The target is an ExbD/TolR family protein from Moraxella atlantae.

Target sequence: MQISIDKNGQLFWDDTAITFAELDTRFAEQGRLAEPPTIQLCADQDSRYDTVAQVLATASQNQLTKIAFVNDL

Starting antibody Fv, numbered sequentially along its heavy (HC) and light (LC) chains: VH: EVQLVESGGGLVQPGGSLRLSCAASGFTFSSYPMHWVRQAPGKGLEWVARIDPDDGSTRYADSVKGRFTISADTSKNTAYLQMNSLRAEDTAVYYCAKQFPFEYWYFFDVWGQGTLVTVSS VL: DIQMTQSPSSLSASVGDRVTITCRASQDIYHYYLDSLAWYQQKPGKAPKLLIYWAAFLQSGVPSRFSGSGSGTDFTLTISSLQPEDFATYYCQQGKSSPYTFGQGTKVEIK

A model of the two together, with the target as the first chain:
């Protein structure tokens, strides 16, 4: 799956806008899989530093530690 | 619980060799780089070496290149540091450390208690 | 190589004091949207303990009186109300490029 962060800090799970609460719930589900997926992170160049870090911290708290940055491509 | 246990430290003469072991448990060993970090008595911390268990790639501090070799045995969940041509300035407590969850930032979230290496005539 | 310089090298403080330690990198340690800066606490005879990563993010189990700030090259560790168990040596560390270097340490002692 791909997580996107736009210039205003809005989160998307693939193409669907989500909140941080929804992100945490979905990450918890993914972290319980036998083979947890790699998170593809696409962050706008103007994304806030704290938004990127919060997404990554939420992923780590849910045992999702494999990240691939797919930015500005 | 994540644990790292170093062993193999001791007293050795200059020019001698020693092999350190770091037994790991409580995490998927092959998913995280392992590191050695040393601390001379009364001094600060100095990173020594890294191994990525996935592809076996390694990195070394310039002070130990050509003399030290980091390795790992994933079947035993153990990292090693082979230290050759030891010098007095290699005297230190040697810690093994697990990299924190993300590979783009090299931080150390779990450390062993260390093993003392003394290089003295 | 990236050099990490801490200030002060030591300080004396009382329980309840606010303590500030600074760390400067010889070059920008921003990497993939985040600062590659960690803080560690070390007590005598013990291994270092990760306190803060990404300059400002608290490791699980670390008390909230610890905080980190700064970006680029200039970073600060703050202890808002010093406790007896906080008397230790503190190290900053850059994780951007090998060799992964540490500051020289700041010893926090009882006044």

All structures here are modeled, so every effect on binding is a prediction, not a measurement.

Problem: LC Tyr32 and Tyr33 touch target Phe69, and LC Tyr33 also contacts Val52 and hydrogen-bonds to Ala43's backbone. What does LC Y32V+Y33T do?

Solution: The mutant is predicted to bind far worse than the starting design, and no reliable placement emerges. The short side chains may leave Phe69 uncovered.

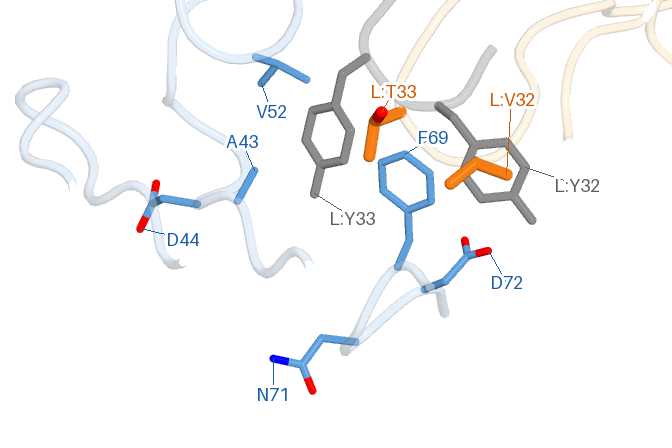
LC Y32V+Y33T near target Ala43, Val52 and Phe69, with old side chains gray, new ones orange and target residues blue. Each close-up shows one of several predicted models, with close polar atoms joined by dashes; some don't hold up in repeat predictions, and the text doesn't count them.

Problem: HC Tyr104, HC Trp105 and LC Tyr32 all meet target Phe69. How does HC Y104E+W105A with LC Y32R fare?

Solution: The calculation strongly disfavors it and leaves the binding mode uncertain. Charges and a methyl group are probably poor substitutes for rings around a hydrophobic residue.

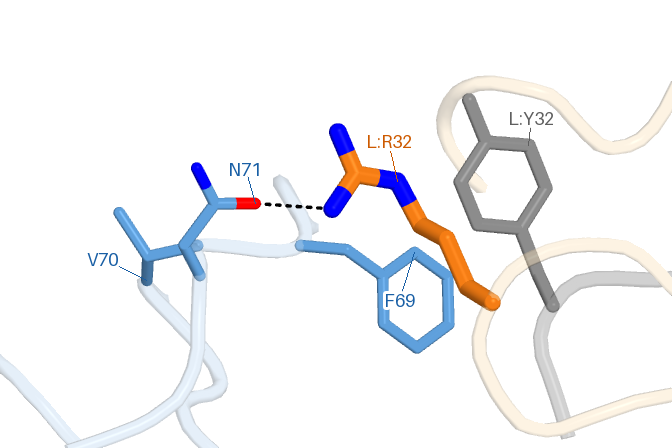
LC Y32R beside target Phe69, Val70 and Asn71.

Problem: HC Phe102 lies against target Leu56, Ser60, Thr65 and Ile67, while HC Tyr104 hydrogen-bonds to Ile67's backbone. What if HC F102Y+Y104F moves a hydroxyl between them?

Solution: Binding is less likely, by the model. Without a trustworthy structure, the cost of adding one hydroxyl cannot be separated from that of removing the other.

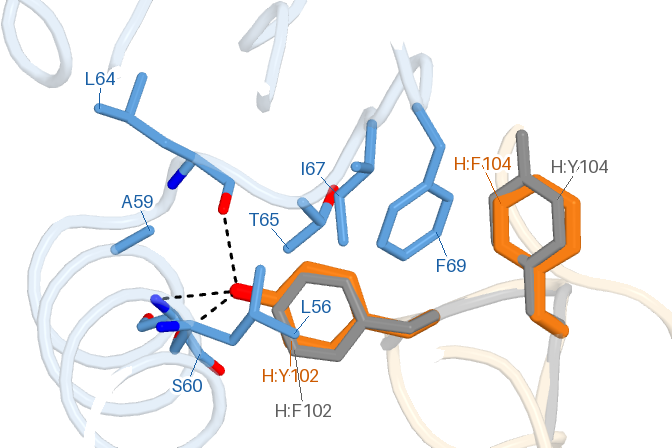
HC F102Y+Y104F with target Leu56, Ser60, Thr65, Ile67 and Phe69.

Problem: LC Asp35 grazes target Tyr49, and LC Phe57 rests on Tyr49 and Ala53. What comes of LC D35E+F57L?

Solution: The pair is predicted to boost binding and becomes the best design so far. LC Glu35 lies against Tyr49 and hydrogen-bonds to it through backbone, LC Leu57 keeps Ala53, and LC Leu34 gains Val52. A longer side chain and a smaller neighbor may fit this helix better.

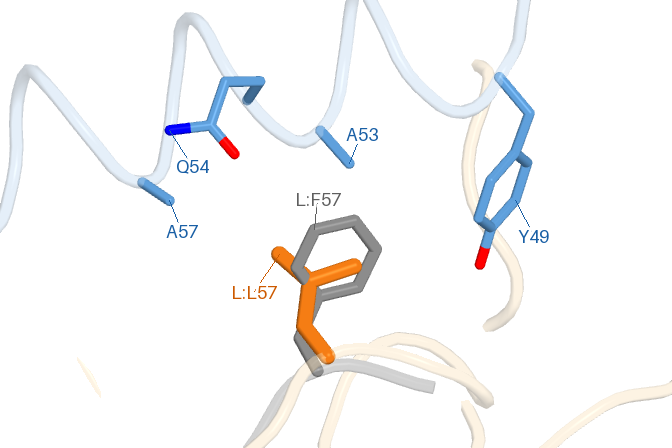
LC F57L near target Tyr49, Ala53, Gln54 and Ala57.

Problem: HC Tyr104 and LC Tyr33 hydrogen-bond to the target backbone at Ile67 and Ala43, respectively. What is the effect of HC Y104F with LC Y33L?

Solution: This mutant is predicted to bind better, and both mutations are kept. The hydrogen bonds go, but HC Phe104 still covers Ile67 and Phe69, while LC Leu33 adds Asp44 and Leu73. Nonpolar fit may matter more than those bonds. In hindsight, HC F102Y looks the likelier earlier liability, though the background differs.

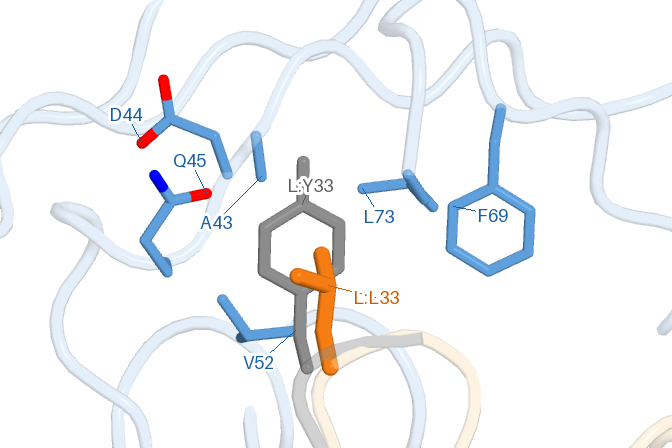
LC Y33L among target Ala43, Asp44, Val52, Phe69 and Leu73.

Problem: HC Trp105 spans target Leu56, Ile67 and Phe69, and LC Glu35 meets Tyr49. How does HC W105F with LC E35D compare?

Solution: It is far less likely to bind, by the model, which finds no dependable arrangement. Both side chains shrink and may fall short of their partners.

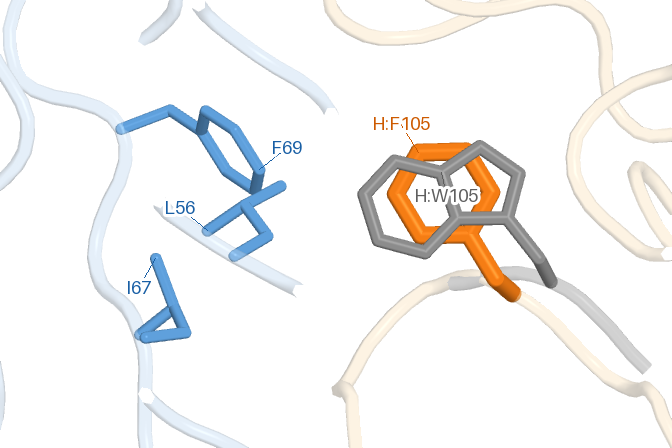
HC W105F facing target Leu56, Ile67 and Phe69.

Problem: Neither HC Phe100 nor HC Tyr106 touches the target consistently. What happens with HC F100L+Y106D?

Solution: The calculation strongly disfavors the pair. Neither new residue engages the target, and LC Leu33 loses Leu73, which hardly explains so large a drop. The shape of the third HC binding loop may be affected.

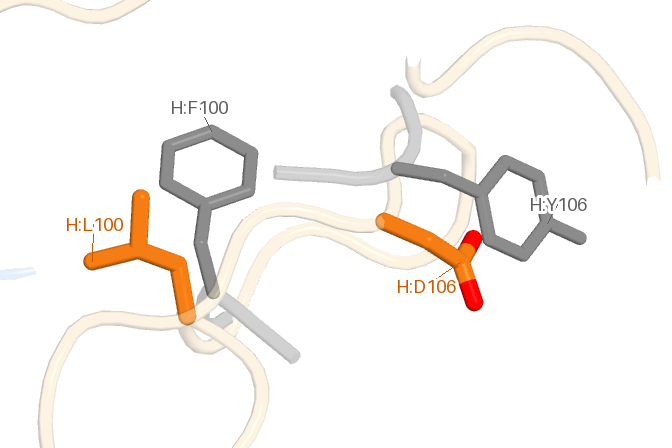
HC F100L+Y106D, with no target residue near enough to draw.

Problem: HC Pro33 also lacks a lasting target contact. What about HC P33A+F100L+Y106D?

Solution: The combination is predicted to be advantageous and becomes the best design so far. The mutated residues still make no stable contact, but HC Phe102 gains target Lys66. Only HC P33A separates this mutant from the previous one, so it makes the difference in this background, perhaps by letting the loops settle differently.

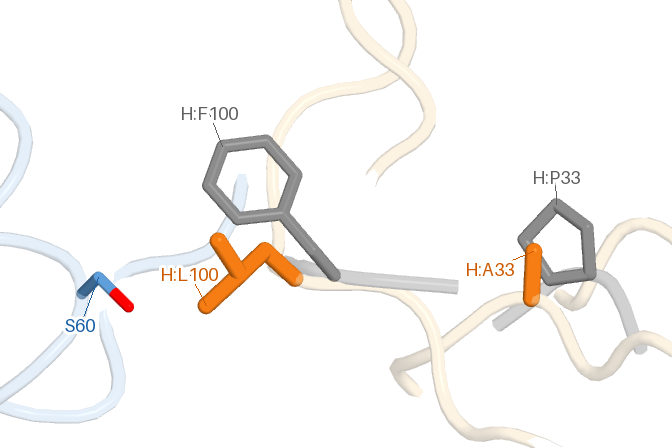
HC P33A and F100L with target Ser60.

Problem: HC Leu100 stays off the target, HC Phe104 covers Ile67 and Phe69, and LC Leu34 touches Tyr49, Val52 and Ala53. What does HC L100M+F104Q with LC L34F do?

Solution: It is predicted to diminish binding. HC Gln104 hydrogen-bonds to Ile67's backbone and LC Phe34 adds Leu56, but HC Pro101 loses Thr65 and LC Leu33 loses Ala43 and Asp44. The local gains may come at the cost of fit elsewhere.

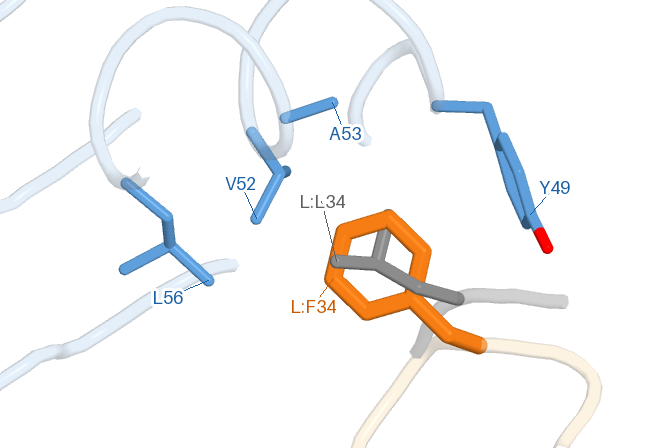
LC L34F against target Tyr49, Val52, Ala53 and Leu56.

Problem: HC Asp54 forms a salt bridge with target Lys66, and HC Trp105 covers Leu56, Ile67 and Phe69. How does HC D54W+W105M fare?

Solution: The model predicts much worse binding. Neither replacement stays in contact, although HC Phe102 gains Leu64 and HC Phe104 gains Leu56. Losing a charge pair and a broad ring together probably outweighs those additions.

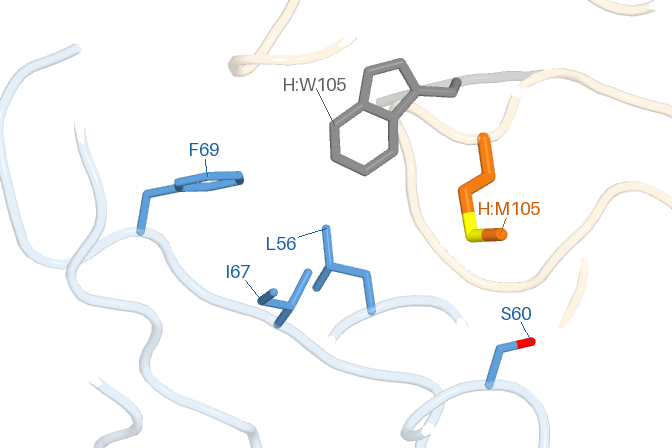
HC W105M with target Leu56, Ser60, Ile67 and Phe69.

Problem: HC Trp105 sits on the target's Leu56 patch, LC Glu35 on Tyr49 and LC Leu57 on Ala53. What follows from HC W105F with LC E35F+L57F?

Solution: These mutations are predicted to be very damaging. Both new LC rings touch Tyr49, but HC Phe105 makes no lasting contact and HC Phe102 loses Thr65 and Lys66. Phenylalanine may be too small to replace the tryptophan.

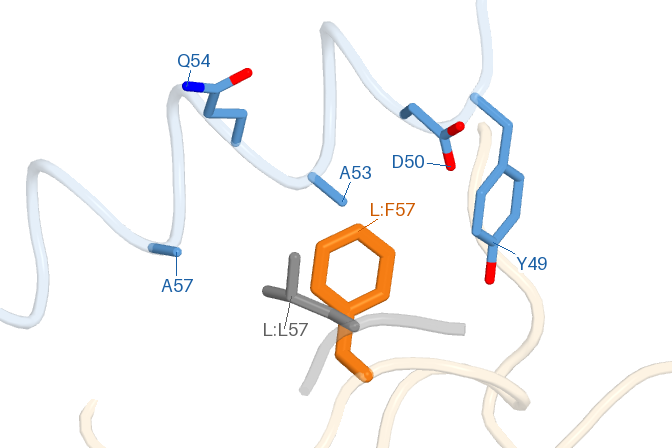
LC L57F near target Tyr49, Ala53 and Ala57.

Problem: HC Pro101 touches target Ser60 and Thr65, HC Phe104 touches Ile67 and Phe69, and framework residue LC Tyr53 brushes Ala57. What about HC P101G+F104I with LC Y53G?

Solution: Binding becomes much less likely, by the model. Both glycines largely disengage, and HC Ile104 and Trp105 lose Ile67. New hydrogen bonds from HC Thr28 and Ser31 to target Gln63 and Thr65 apparently cannot offset the thinner packing.

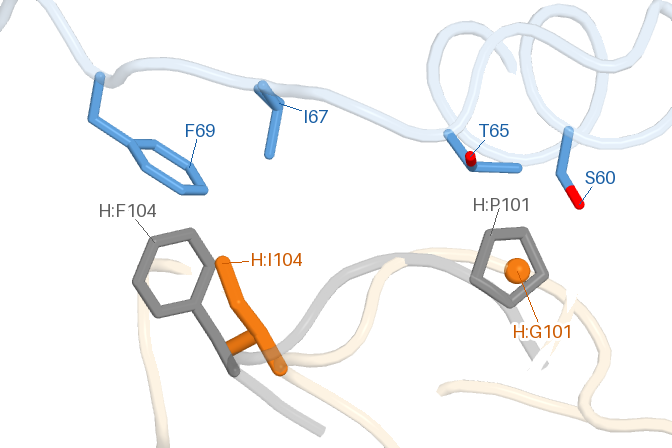
HC P101G+F104I with target Ser60, Thr65, Ile67 and Phe69.

Problem: HC Phe104 meets target Ile67 and Phe69, LC Glu35 meets Tyr49, and LC Leu57 meets Ala53. What if HC F104Y with LC E35D+L57F restores their starting residues?

Solution: The reversion is heavily disfavored by the calculation. HC Tyr104 regains its hydrogen bond and LC Phe57 adds Ala57. LC Asp35 keeps its backbone-mediated bond but no longer lies against Tyr49, suggesting that side-chain length matters there.

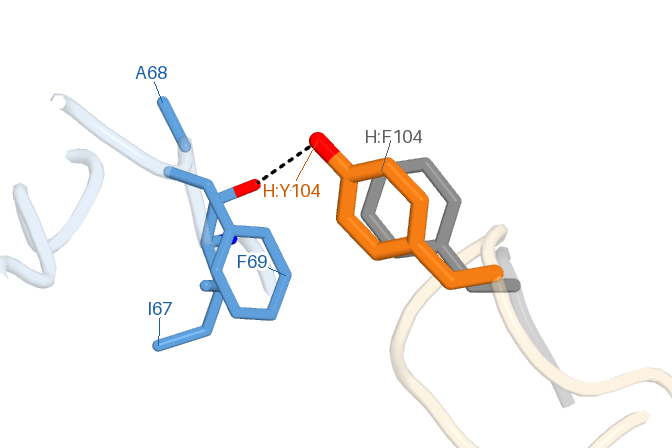
HC F104Y beside target Ile67, Ala68 and Phe69.

Problem: HC Phe104 contacts target Ile67 and Phe69, while LC Leu33 now touches Ala43, Asp44, Gln45 and Phe69. What does HC F104G with LC L33Y do?

Solution: This mutant is predicted to bind far worse. LC Tyr33 recovers its bond to Ala43, but HC Gly104 loses contact and the HC Asp54 salt bridge to Lys66 breaks. Removing the ring may loosen the hold on that whole strand.

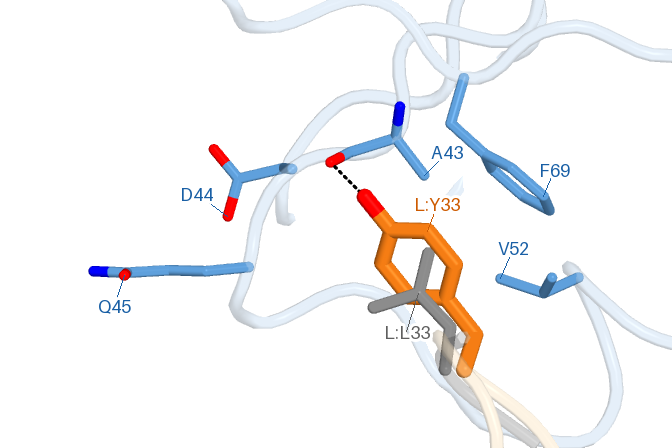
LC L33Y near target Ala43, Asp44, Gln45, Val52 and Phe69.

Problem: HC Phe104 and LC Tyr32 share target Phe69, and LC Leu57 rests on Ala53. How does HC F104I with LC Y32N+L57R compare?

Solution: The model predicts greatly diminished binding. HC Ile104 and LC Asn32 still touch Phe69, but HC Ile104 and Trp105 lose Ile67, and LC Arg57 trades Ala53 for Gln54 and Ala57. Isoleucine again seems unable to cover what the ring did, though any of the mutations could contribute.

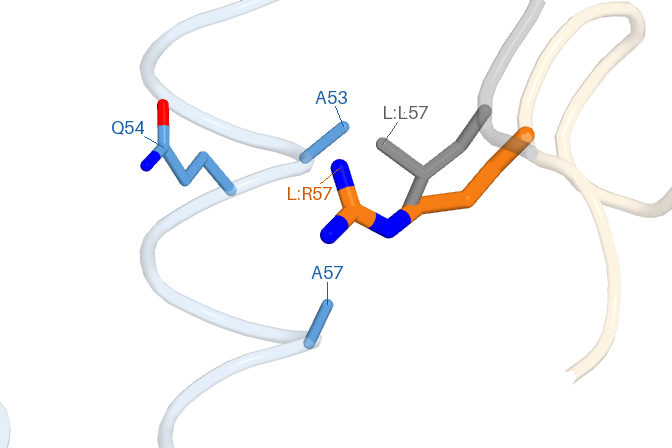
LC L57R by target Ala53, Gln54 and Ala57.

The best design overall carries HC P33A+F100L+Y104F+Y106D and LC Y33L+D35E+F57L. It is predicted to bind far better than the starting design, with a confidently modeled interface.

Final sequence: VH: EVQLVESGGGLVQPGGSLRLSCAASGFTFSSYAMHWVRQAPGKGLEWVARIDPDDGSTRYADSVKGRFTISADTSKNTAYLQMNSLRAEDTAVYYCAKQLPFEFWDFFDVWGQGTLVTVSS VL: DIQMTQSPSSLSASVGDRVTITCRASQDIYHYLLESLAWYQQKPGKAPKLLIYWAALLQSGVPSRFSGSGSGTDFTLTISSLQPEDFATYYCQQGKSSPYTFGQGTKVEIK

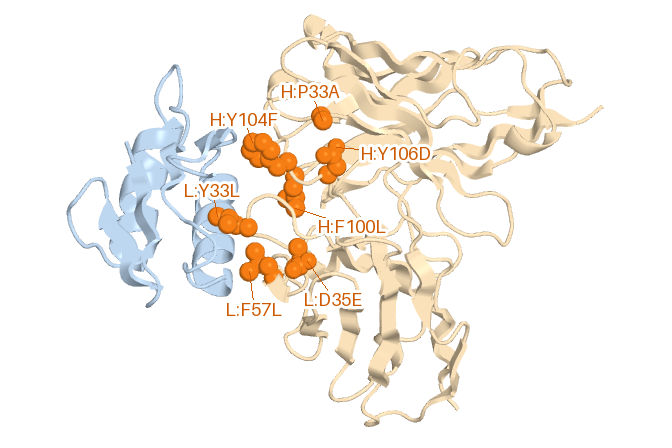
The final complex, with the target pale blue, the binder pale orange and side chains that differ from the start as orange spheres.

For this target, the predictions favor broad hydrophobic cover of Leu56, Ile67 and Phe69 by the rings of HC Phe102, Phe104 and Trp105 and LC Tyr32. On the helix from Tyr49 to Ala57 they favor LC Leu34, Trp54 and Leu57, with LC Glu35 long enough to lie against Tyr49. At the edges, nonpolar LC Leu33 suits the Ala43 loop, HC Pro101 meets Ser60 and Thr65, and acidic HC Asp54 pairs with Lys66. Away from the interface, HC Leu100 and Asp106 are favored only alongside HC Ala33.

The calculations argue against shrinking the central rings, putting charges around Phe69, or trading packing for hydrogen bonds. Because the mutations come in groups, most of these preferences are inferred from combinations.